The target is an ABM domain-containing protein from Planctomycetota, or possibly one domain of it.

Target sequence: MSVLSVFHIEVHPEQEKAFVADVLATFPIAQKQKGLKGAKAYVPVGEKYKYLLITEWESEKDIKNWMENPDHKKVIAKAGKYVKDHCIKRYSPK

Starting antibody Fv, numbered sequentially along each chain: VH: EVQLVESGGGVVQPGRSLRLSCAASGFTFSSFGMHWVRQAPGRGLEWVAVIYTDPSDKHYVDSVKGRFTISRDNSKNTLYLQMNSLRAEDTAVYFCASPNEEDRLAFAYWGQGTLVTVSS VL: DIQMTQSPSSLSASVGDRVTITCRASQSVYDFLNWYQQKPGKAPNLLIFAAFALQSGVPSRFSGSGSGTEFTLTISSLQPEDFAAYYCLQLGRKLGTFGQGTRLEIK

Folding the sequences together gives this model.
């Protein structure tokens, strides 16, 4: 069953450049991950240092495989340097 | 050497106020969010509040909203917790905690705590 | 709000045993989960950050694993100094949430 992952991220202002370099620059490359149907990044209108990352997957198993992927784990290991706050939710089609 | 030293704890009656301080040294205090964590006697840890490098950016656990105010003075490297309308369930050791540059979502540094006792 | 459920609440083990403590989040916290050790009368000490990263100075017998909603802390060969309480923590959705804690007693 397809799954939408909606990831709100707030970054520390002084770490935003590192976030863009390490995380957002690799986001389109994740498109080659098995089971990924789409990936988009947005910013809120009129707000700074906040990001909305949306991914759609064929299944929850595909998300789990991505979470265990070594390239993704490299990004996770750095995330604490720039993430100030986060919220992730998963959604199924109605 | 990073140090966080809490002070201002004591014994007070319900409904009264206390102000806690946390003196920080050994790191660039103004560059990090600062947190309060409490532990009731014989109980687990409870996160209480955060204040970020923008001092207007603060958040609290629901049980203390409207009663507690977190603040900071970067010129004195000091974190504060103003505790008003104290209740018996606020009795705890209060720790200040800080991340480092490696992970800003984890507490690498802790003070030794200051005891607040709220009883009649 | 996110609830963090930690298990077991207490356990007894012998020196040399392999010990596993689990933490379950009510909603995904991604990999942003930390583990702390607290000895009686002392402040907590950071063991693991980002679910699996070992804090500097922490012995290699400690390891963390998991992601999303389920996480484990493992002590591969228990030592006498590992008698302590253990807590998981997440910082997210503008709040912090600790697990209830696990008290590890050495037989």
């Amino acid at each position: 069953m397809s799954v939408l992952s909606v990831f709100h991220i707030e970054v520390h202002p002084e770490q935003e450049k590192a976030f863009v370099a390490d995380v957002l620059a690799t986001f389109p490359i994740a498109q080659k991950q098995k089971g990924l149907k789409g990936a988009k990044a947005y910013v809120p209108v009129g707000e700074k240092y906040k990001y909305l990352l949306i991914t759609e997957w064929e299944s929850e198993k595909d998300i789990k495989n991505w979470m265990e992927n070594p390239d993704h784990k490299k990004v996770i290991a750095k995330a604490g340097k720039y993430v100030k706050d986060h919220c992730i939710k998963r959604y199924s089609p109605k | 050497e990073v140090q966080l030293v809490e002070s201002g704890g004591g014994v007070v009656q319900p409904g009264r106020s206390l102000r806690l301080s946390c003196a920080a040294s050994g790191f660039t205090f103004s560059s990090f969010g600062m947190h309060w964590v409490r532990q009731a006697p014989g109980r687990g840890l409870e996160w209480v509040a955060v204040i970020y490098t923008d001092p207007s950016d603060k958040h609290y656990v629901d049980s203390v909203k409207g009663r507690f105010t977190i603040s900071r003075d970067n010129s004195k490297n000091t974190l504060y917790l103003q505790m008003n309308s104290l209740r018996a369930e606020d009795t705890a050791v209060y720790f200040c905690a800080s991340p480092n540059e490696e992970d800003r979502l984890a507490f690498a540094y802790w003070g030794q705590g200051t005891l607040v006792t709220v009883s009649s | 709000d996110i609830q963090m459920t930690q298990s077991p609440s207490s356990l007894s083990a012998s020196v040399g045993d392999r010990v596993t403590i689990t933490c379950r989040a009510s909603q995904s916290v991604y990999d942003f989960l930390n583990w702390y050790q607290q000895k009686p009368g002392k402040a907590p000490n950071l063991l693991i950050f980002a679910a699996f990263a070992l804090q500097s100075g922490v012995p290699s017998r400690f390891s963390g694993s998991g992601s999303g909603t389920e996480f484990t802390l493992t002590i591969s060969s228990l030592q006498p100094e590992d008698f302590a309480a253990y807590y998981c923590l997440q910082l997210g959705r503008k709040l912090g949430t600790f697990g209830q804690g696990t008290r590890l007693e050495i037989k």

All structures and binding effects described here are predicted by computation, not measured in a laboratory.

## Light-chain G92L

Light-chain G92, in CDR-L3, lies in glancing contact with target D85 and H86. Predicted affinity after G92L is sharply reduced. The variant has no reliable bound structure, perhaps because leucine cannot fit this close to the target strand.

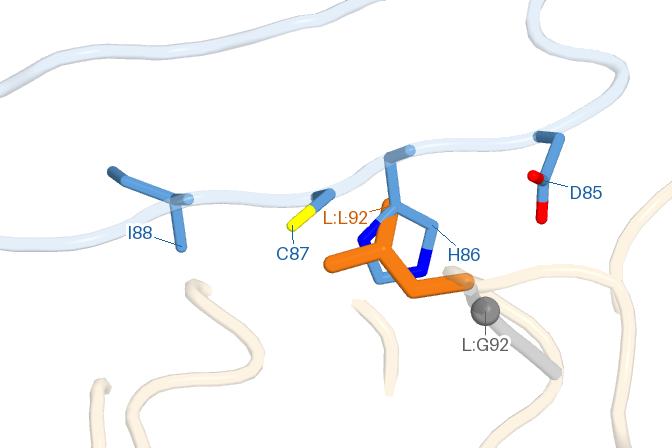
Light-chain G92L laid onto the baseline pose near target D85, H86, C87 and I88, with the old side chain gray, the new one orange and target residues blue. The close-ups each come from a single predicted structure, whose polar contacts are dashed; the description keeps to bonds found in a majority of the models.

## Heavy-chain E101L

Heavy-chain E101, in CDR-H3, only grazes target K81. In the model, E101L appears highly detrimental to binding. No convincing pose emerges. So faint a contact does not explain the loss, though the glutamate may support the loop's shape.

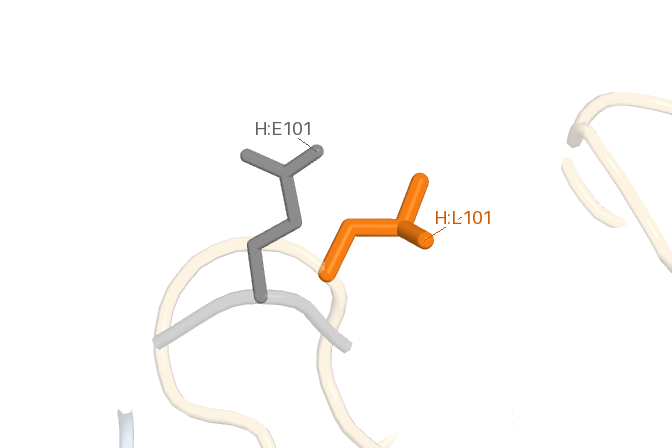
Heavy-chain E101L laid onto the baseline pose, with no target residue close enough to draw.

## Heavy-chain L105I

Heavy-chain L105, also in CDR-H3, rests against target V83. Modeling suggests that, upon L105I, the binder loses much of its affinity, and its placement becomes uncertain. Isoleucine is equally hydrophobic but branches nearer the backbone, so shape probably matters here.

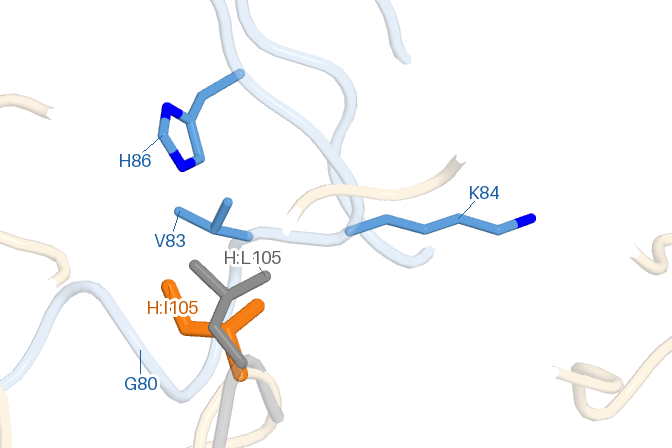
Heavy-chain L105I beside target G80, V83, K84 and H86.

## Heavy-chain R104S and L105Q, light-chain Y30K and R93Q

Heavy-chain R104 contacts target H12, forms a salt bridge with E14 and hydrogen-bonds to the backbone of G80 and K81, while heavy-chain L105 covers V83. Light-chain Y30 sits against target F7, M67, I76 and I88 and hydrogen-bonds to H72. Light-chain R93 touches target C87 and makes a backbone hydrogen bond with D85.

With R104S, L105Q, Y30K and R93Q together, the binder is expected to bind far less strongly. No dependable complex is predicted. Putting polar groups against hydrophobic surface is a plausible cause, but no single substitution can be blamed.

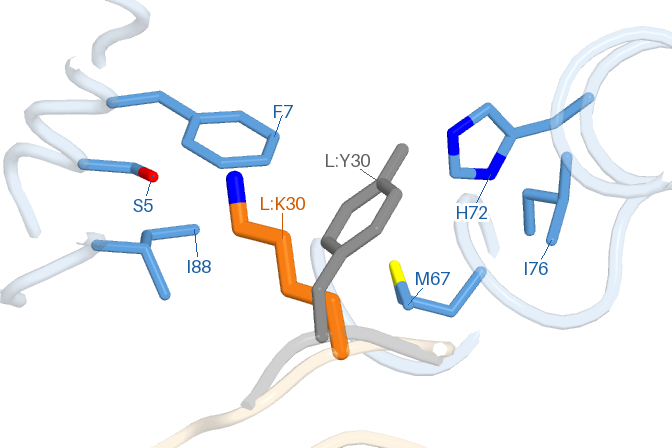
Light-chain Y30K laid onto the baseline pose among target S5, F7, M67, H72, I76 and I88.

## Light-chain V29I

Light-chain V29, in CDR-L1, just reaches target H86. For the V29I variant, predicted binding improves. Isoleucine packs against H86, and light-chain framework residue S67 now meets target M67. The extra carbon probably fills a small gap while preserving valine's branching. This variant becomes the baseline.

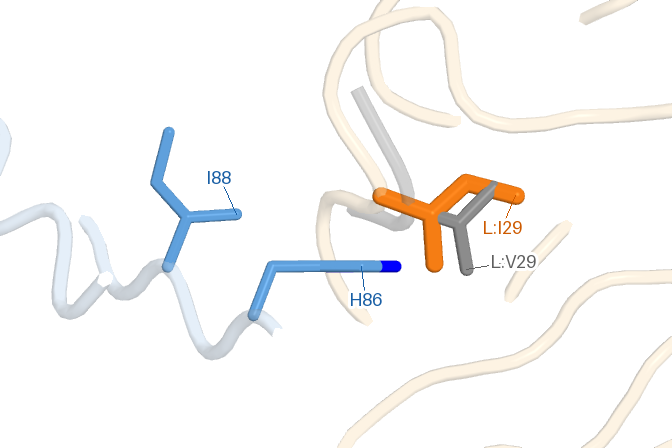
Light-chain V29I beside target H86 and I88.

## Light-chain R93K

In this baseline, light-chain R93 follows the target strand, hydrogen-bonding with D85, H86 and the backbone of I88 and lying against C87. From what the model says, R93K likely has little effect on binding. Lysine loses the I88 bond but keeps the rest, which may suffice in this setting. The baseline retains arginine.

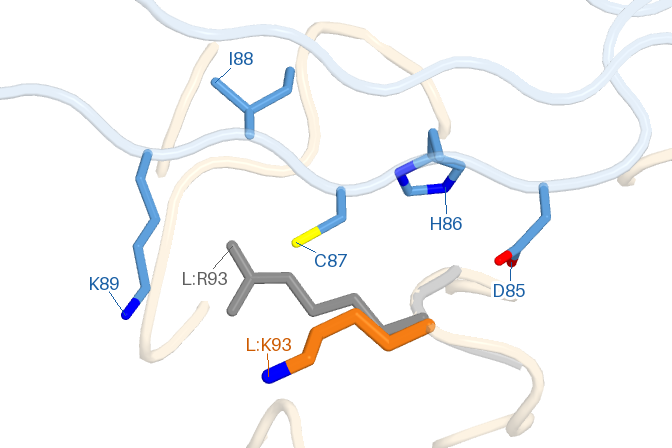
Light-chain R93K along target D85, H86, C87, I88 and K89.

## Heavy-chain R104K

Heavy-chain R104 now contacts target H12 and the backbone of G80 and K81, without its E14 salt bridge. Computed affinity after R104K is greatly reduced. Lysine pairs with E14 but loses the K81 bond. Light-chain R93 also shifts from target H86 and C87 toward the like-charged K84. Positive charge alone seems insufficient at heavy-chain 104, where arginine's broader hydrogen-bonding group may hold the loop in place.

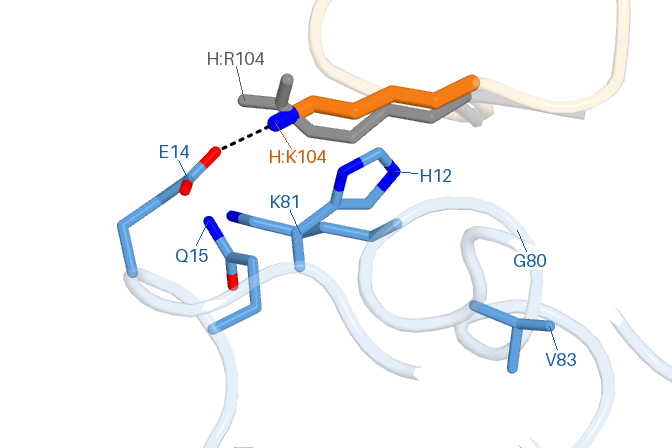
Heavy-chain R104K among target H12, E14, Q15, G80, K81 and V83.

## Heavy-chain Y52F

Heavy-chain Y52, in CDR-H2, leans on target K84. Y52F appears beneficial to predicted binding. Phenylalanine keeps the same contact, suggesting that the ring does the packing, but the contacts do not explain the gain. Y52F joins light-chain V29I in the baseline.

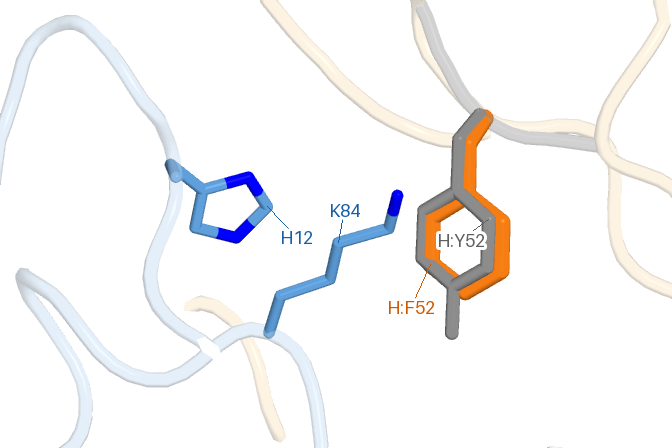
Heavy-chain Y52F near target H12 and K84.

## Light-chain R93K with heavy-chain F52 present

Light-chain R93 still engages target D85, H86, C87 and I88. Modeling suggests that, upon R93K in this background, the binder loses affinity. Lysine now gives up the H86 backbone bond as well as the I88 bond, although light-chain I29 and Y30 gain packing on target H86 and H72, respectively. Poorer pairing with the strand may explain why the same substitution costs more here. Arginine stays.

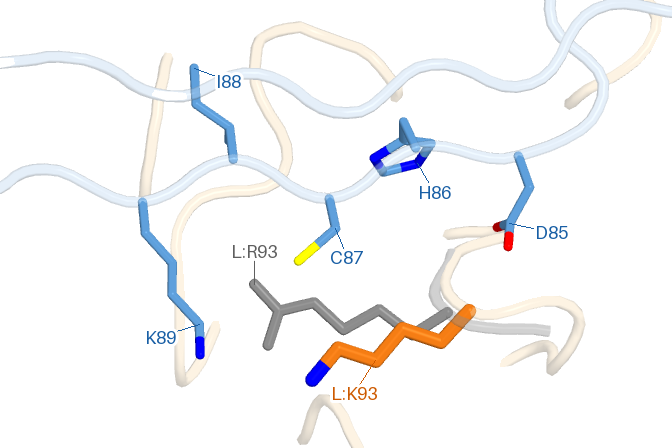
Light-chain R93K next to target D85, H86, C87, I88 and K89.

## Light-chain F52E

Light-chain F52, in CDR-L2, lies across target helix residues K73, I76 and A77. With F52E, the binder is predicted to bind much less strongly, and no credible pose is found. Although glutamate could pair with K73, this largely nonpolar surface probably needs the cover a ring provides.

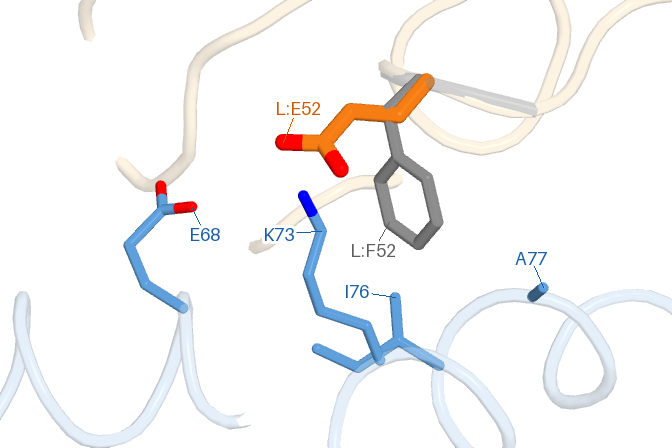
Light-chain F52E laid onto the baseline pose near target E68, K73, I76 and A77.

## Heavy-chain F52L, R104N and L105R, light-chain L91E

Heavy-chain F52 contacts target K84, heavy-chain R104 engages H12, G80 and K81, and heavy-chain L105 covers V83. Light-chain L91 makes a backbone hydrogen bond with target H86. For the variant combining F52L, R104N, L105R and L91E, modeled binding deteriorates severely. Its pose is unresolved. Replacing leucines with charged residues may disrupt packing, but the individual effects cannot be separated.

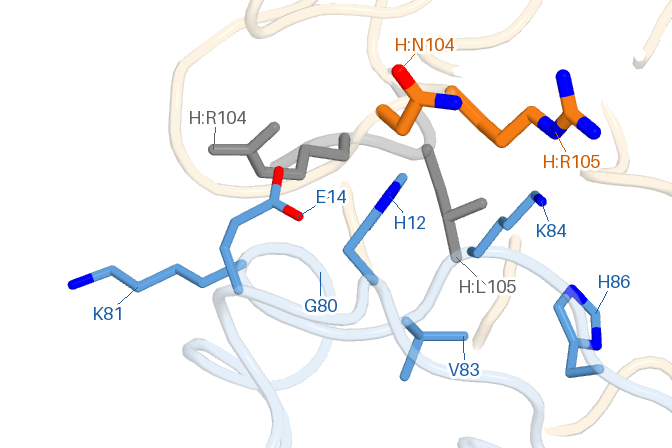
Heavy-chain R104N and L105R laid onto the baseline pose near target H12, E14, G80, K81, V83, K84 and H86.

## Heavy-chain A106H

Heavy-chain A106, in CDR-H3, has no persistent contact with the target. From what the model says, A106H likely diminishes binding greatly. The complex cannot be modeled with confidence. Target contacts offer no explanation, but histidine may crowd the antibody's own loops.

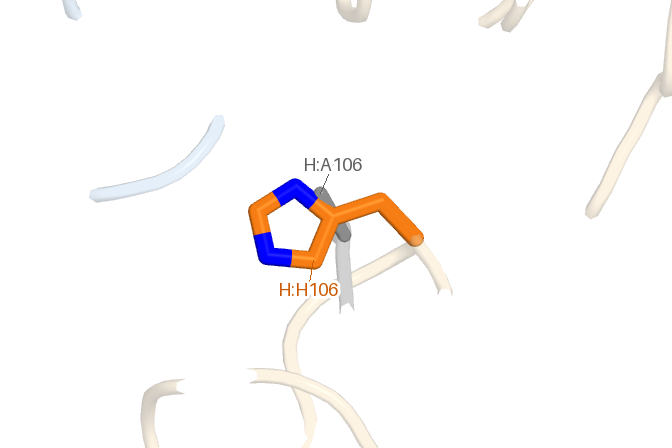
Heavy-chain A106H, with no target residue near enough to draw.

## Light-chain Y30W

Light-chain Y30 nestles against target F7, M67, I76 and I88 and hydrogen-bonds to H72. Predicted affinity after Y30W is steeply reduced. Tryptophan keeps those hydrophobic neighbors and presses against H72, but the hydrogen bond disappears. The site seems to suit tyrosine's size and hydroxyl better than a larger ring.

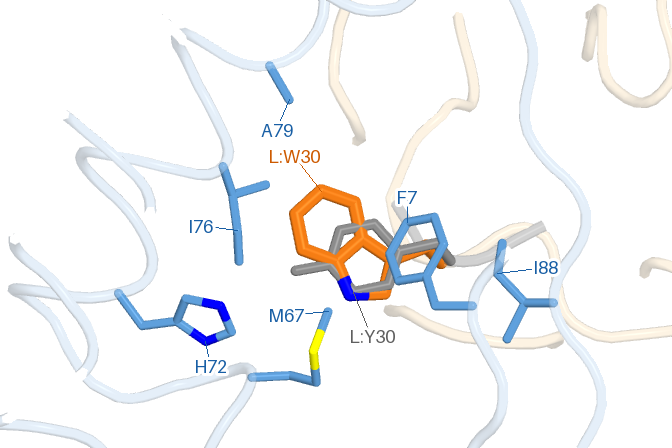
Light-chain Y30W among target F7, M67, H72, I76, A79 and I88.

## Heavy-chain F52Y and D103N, light-chain D31G and R93K

Heavy-chain F52 and D103 contact target K84 and G80, respectively. Light-chain D31 touches target I76, and light-chain R93 runs along D85 to I88. Together, F52Y, D103N, D31G and R93K appear beneficial to binding in the model.

The restored heavy-chain Y52 touches target H12 as well as K84, and heavy-chain N103 stays on G80. Light-chain G31 only brushes target I76, which light-chain A50 now contacts, while light-chain I29 and Y30 gain packing on H86 and H72. Light-chain K93 moves along the strand, forming a salt bridge with target E10 and backbone hydrogen bonds with K84 and D85. Its neighbor, light-chain K94, lets go of E10 and D85.

Removing an acid beside I76 and repositioning CDR-L3 may both help, but no substitution can take the credit, especially as R93K alone brings no predicted gain. The whole set enters the baseline.

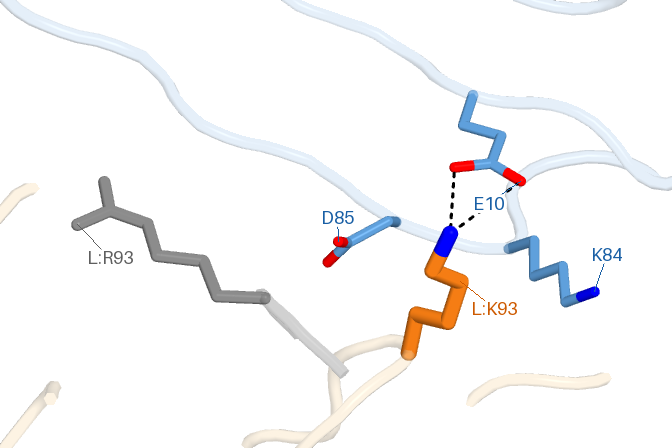
Light-chain R93K near target E10, K84 and D85, with the old binder laid onto the new pose.

## Heavy-chain L105E

Heavy-chain L105 still rests on target V83. Modeling suggests that, upon L105E, the binder suffers a large loss of affinity. Glutamate touches target G80 and V83, and heavy-chain R104 regains the E14 salt bridge, but light-chain L91 loses its bond to H86. Placing a charge against valine is probably costly, at a position that also rejects isoleucine's shape.

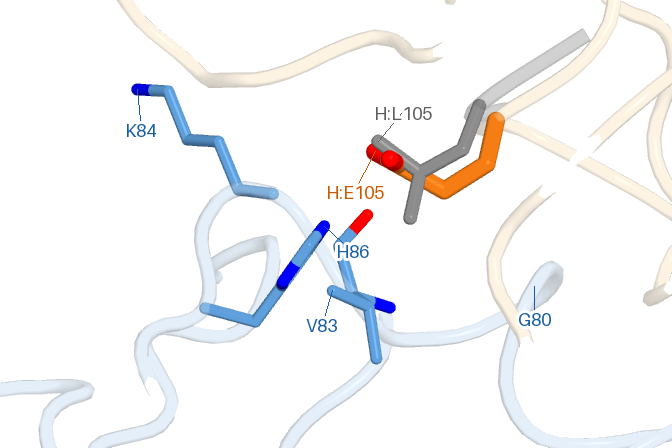
Heavy-chain L105E beside target G80, V83, K84 and H86.

## Light-chain F52W

Light-chain F52 still spans target K73, I76 and A77. With F52W, the binder is expected to bind about as strongly. Tryptophan keeps K73 and A77 and hydrogen-bonds to the K73 backbone, but leaves I76. Light-chain F32 trades target F7 for I76, and heavy-chain T53 and R104 gain contacts with E14 and K81, respectively. These exchanges seem to balance, and the baseline keeps phenylalanine.

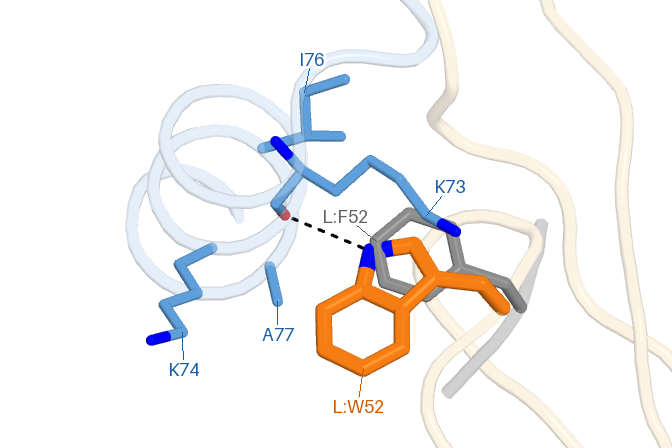
Light-chain F52W against target K73, K74, I76 and A77.

## The final design and what the target favors

The best design overall carries heavy-chain D103N and light-chain V29I, D31G and R93K, with heavy-chain 52 back to tyrosine. It is predicted to bind far better than the starting antibody, with a confidently modeled interface.

Final sequence: VH: EVQLVESGGGVVQPGRSLRLSCAASGFTFSSFGMHWVRQAPGRGLEWVAVIYTDPSDKHYVDSVKGRFTISRDNSKNTLYLQMNSLRAEDTAVYFCASPNEENRLAFAYWGQGTLVTVSS VL: DIQMTQSPSSLSASVGDRVTITCRASQSIYGFLNWYQQKPGKAPNLLIFAAFALQSGVPSRFSGSGSGTEFTLTISSLQPEDFAAYYCLQLGKKLGTFGQGTRLEIK

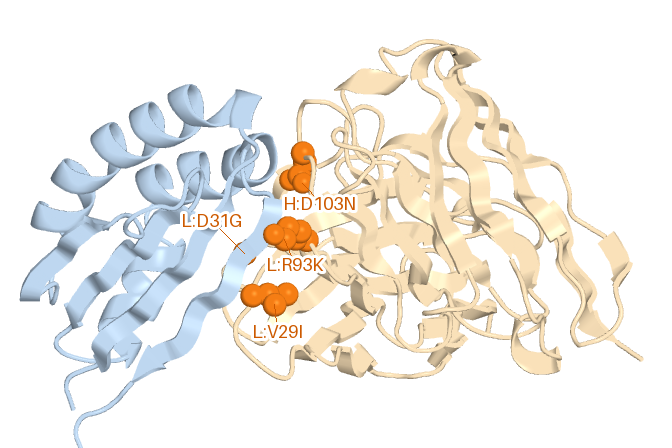
The whole final complex, with the target pale blue, the binder pale orange and side chains that differ from the start shown as orange spheres.

The predictions favor aromatic cover over the target's hydrophobic surface. Light-chain 30 prefers tyrosine, which fits among target F7, M67, I76 and I88 and bonds to H72. Light-chain 52 accepts phenylalanine or tryptophan along the K73 to A77 helix. Light-chain F32, never varied, covers target F7, A79, V83 and H86, and isoleucine is preferred to valine at light-chain 29, beside H86.

On the heavy chain, the predictions favor arginine at 104 for the target's G80 and K81 backbone, leucine at 105 for V83, and an aromatic ring at 52 for K84, which also pairs with heavy-chain D57. Along the target strand, they favor backbone hydrogen bonding from light-chain 91 and 93, with glycine kept between them. Lysine at light-chain 93, glycine at light-chain 31 and asparagine at heavy-chain 103 are supported only as part of their combined variant.

The modeled results argue against acids facing target V83 or I76, added bulk at light-chain 30 or 92 or heavy-chain 106, and leucine in place of heavy-chain E101. Even conservative substitutions at heavy-chain 104 and 105 are predicted to be costly, and a salt bridge to target E14 does not rescue the variants that gain it.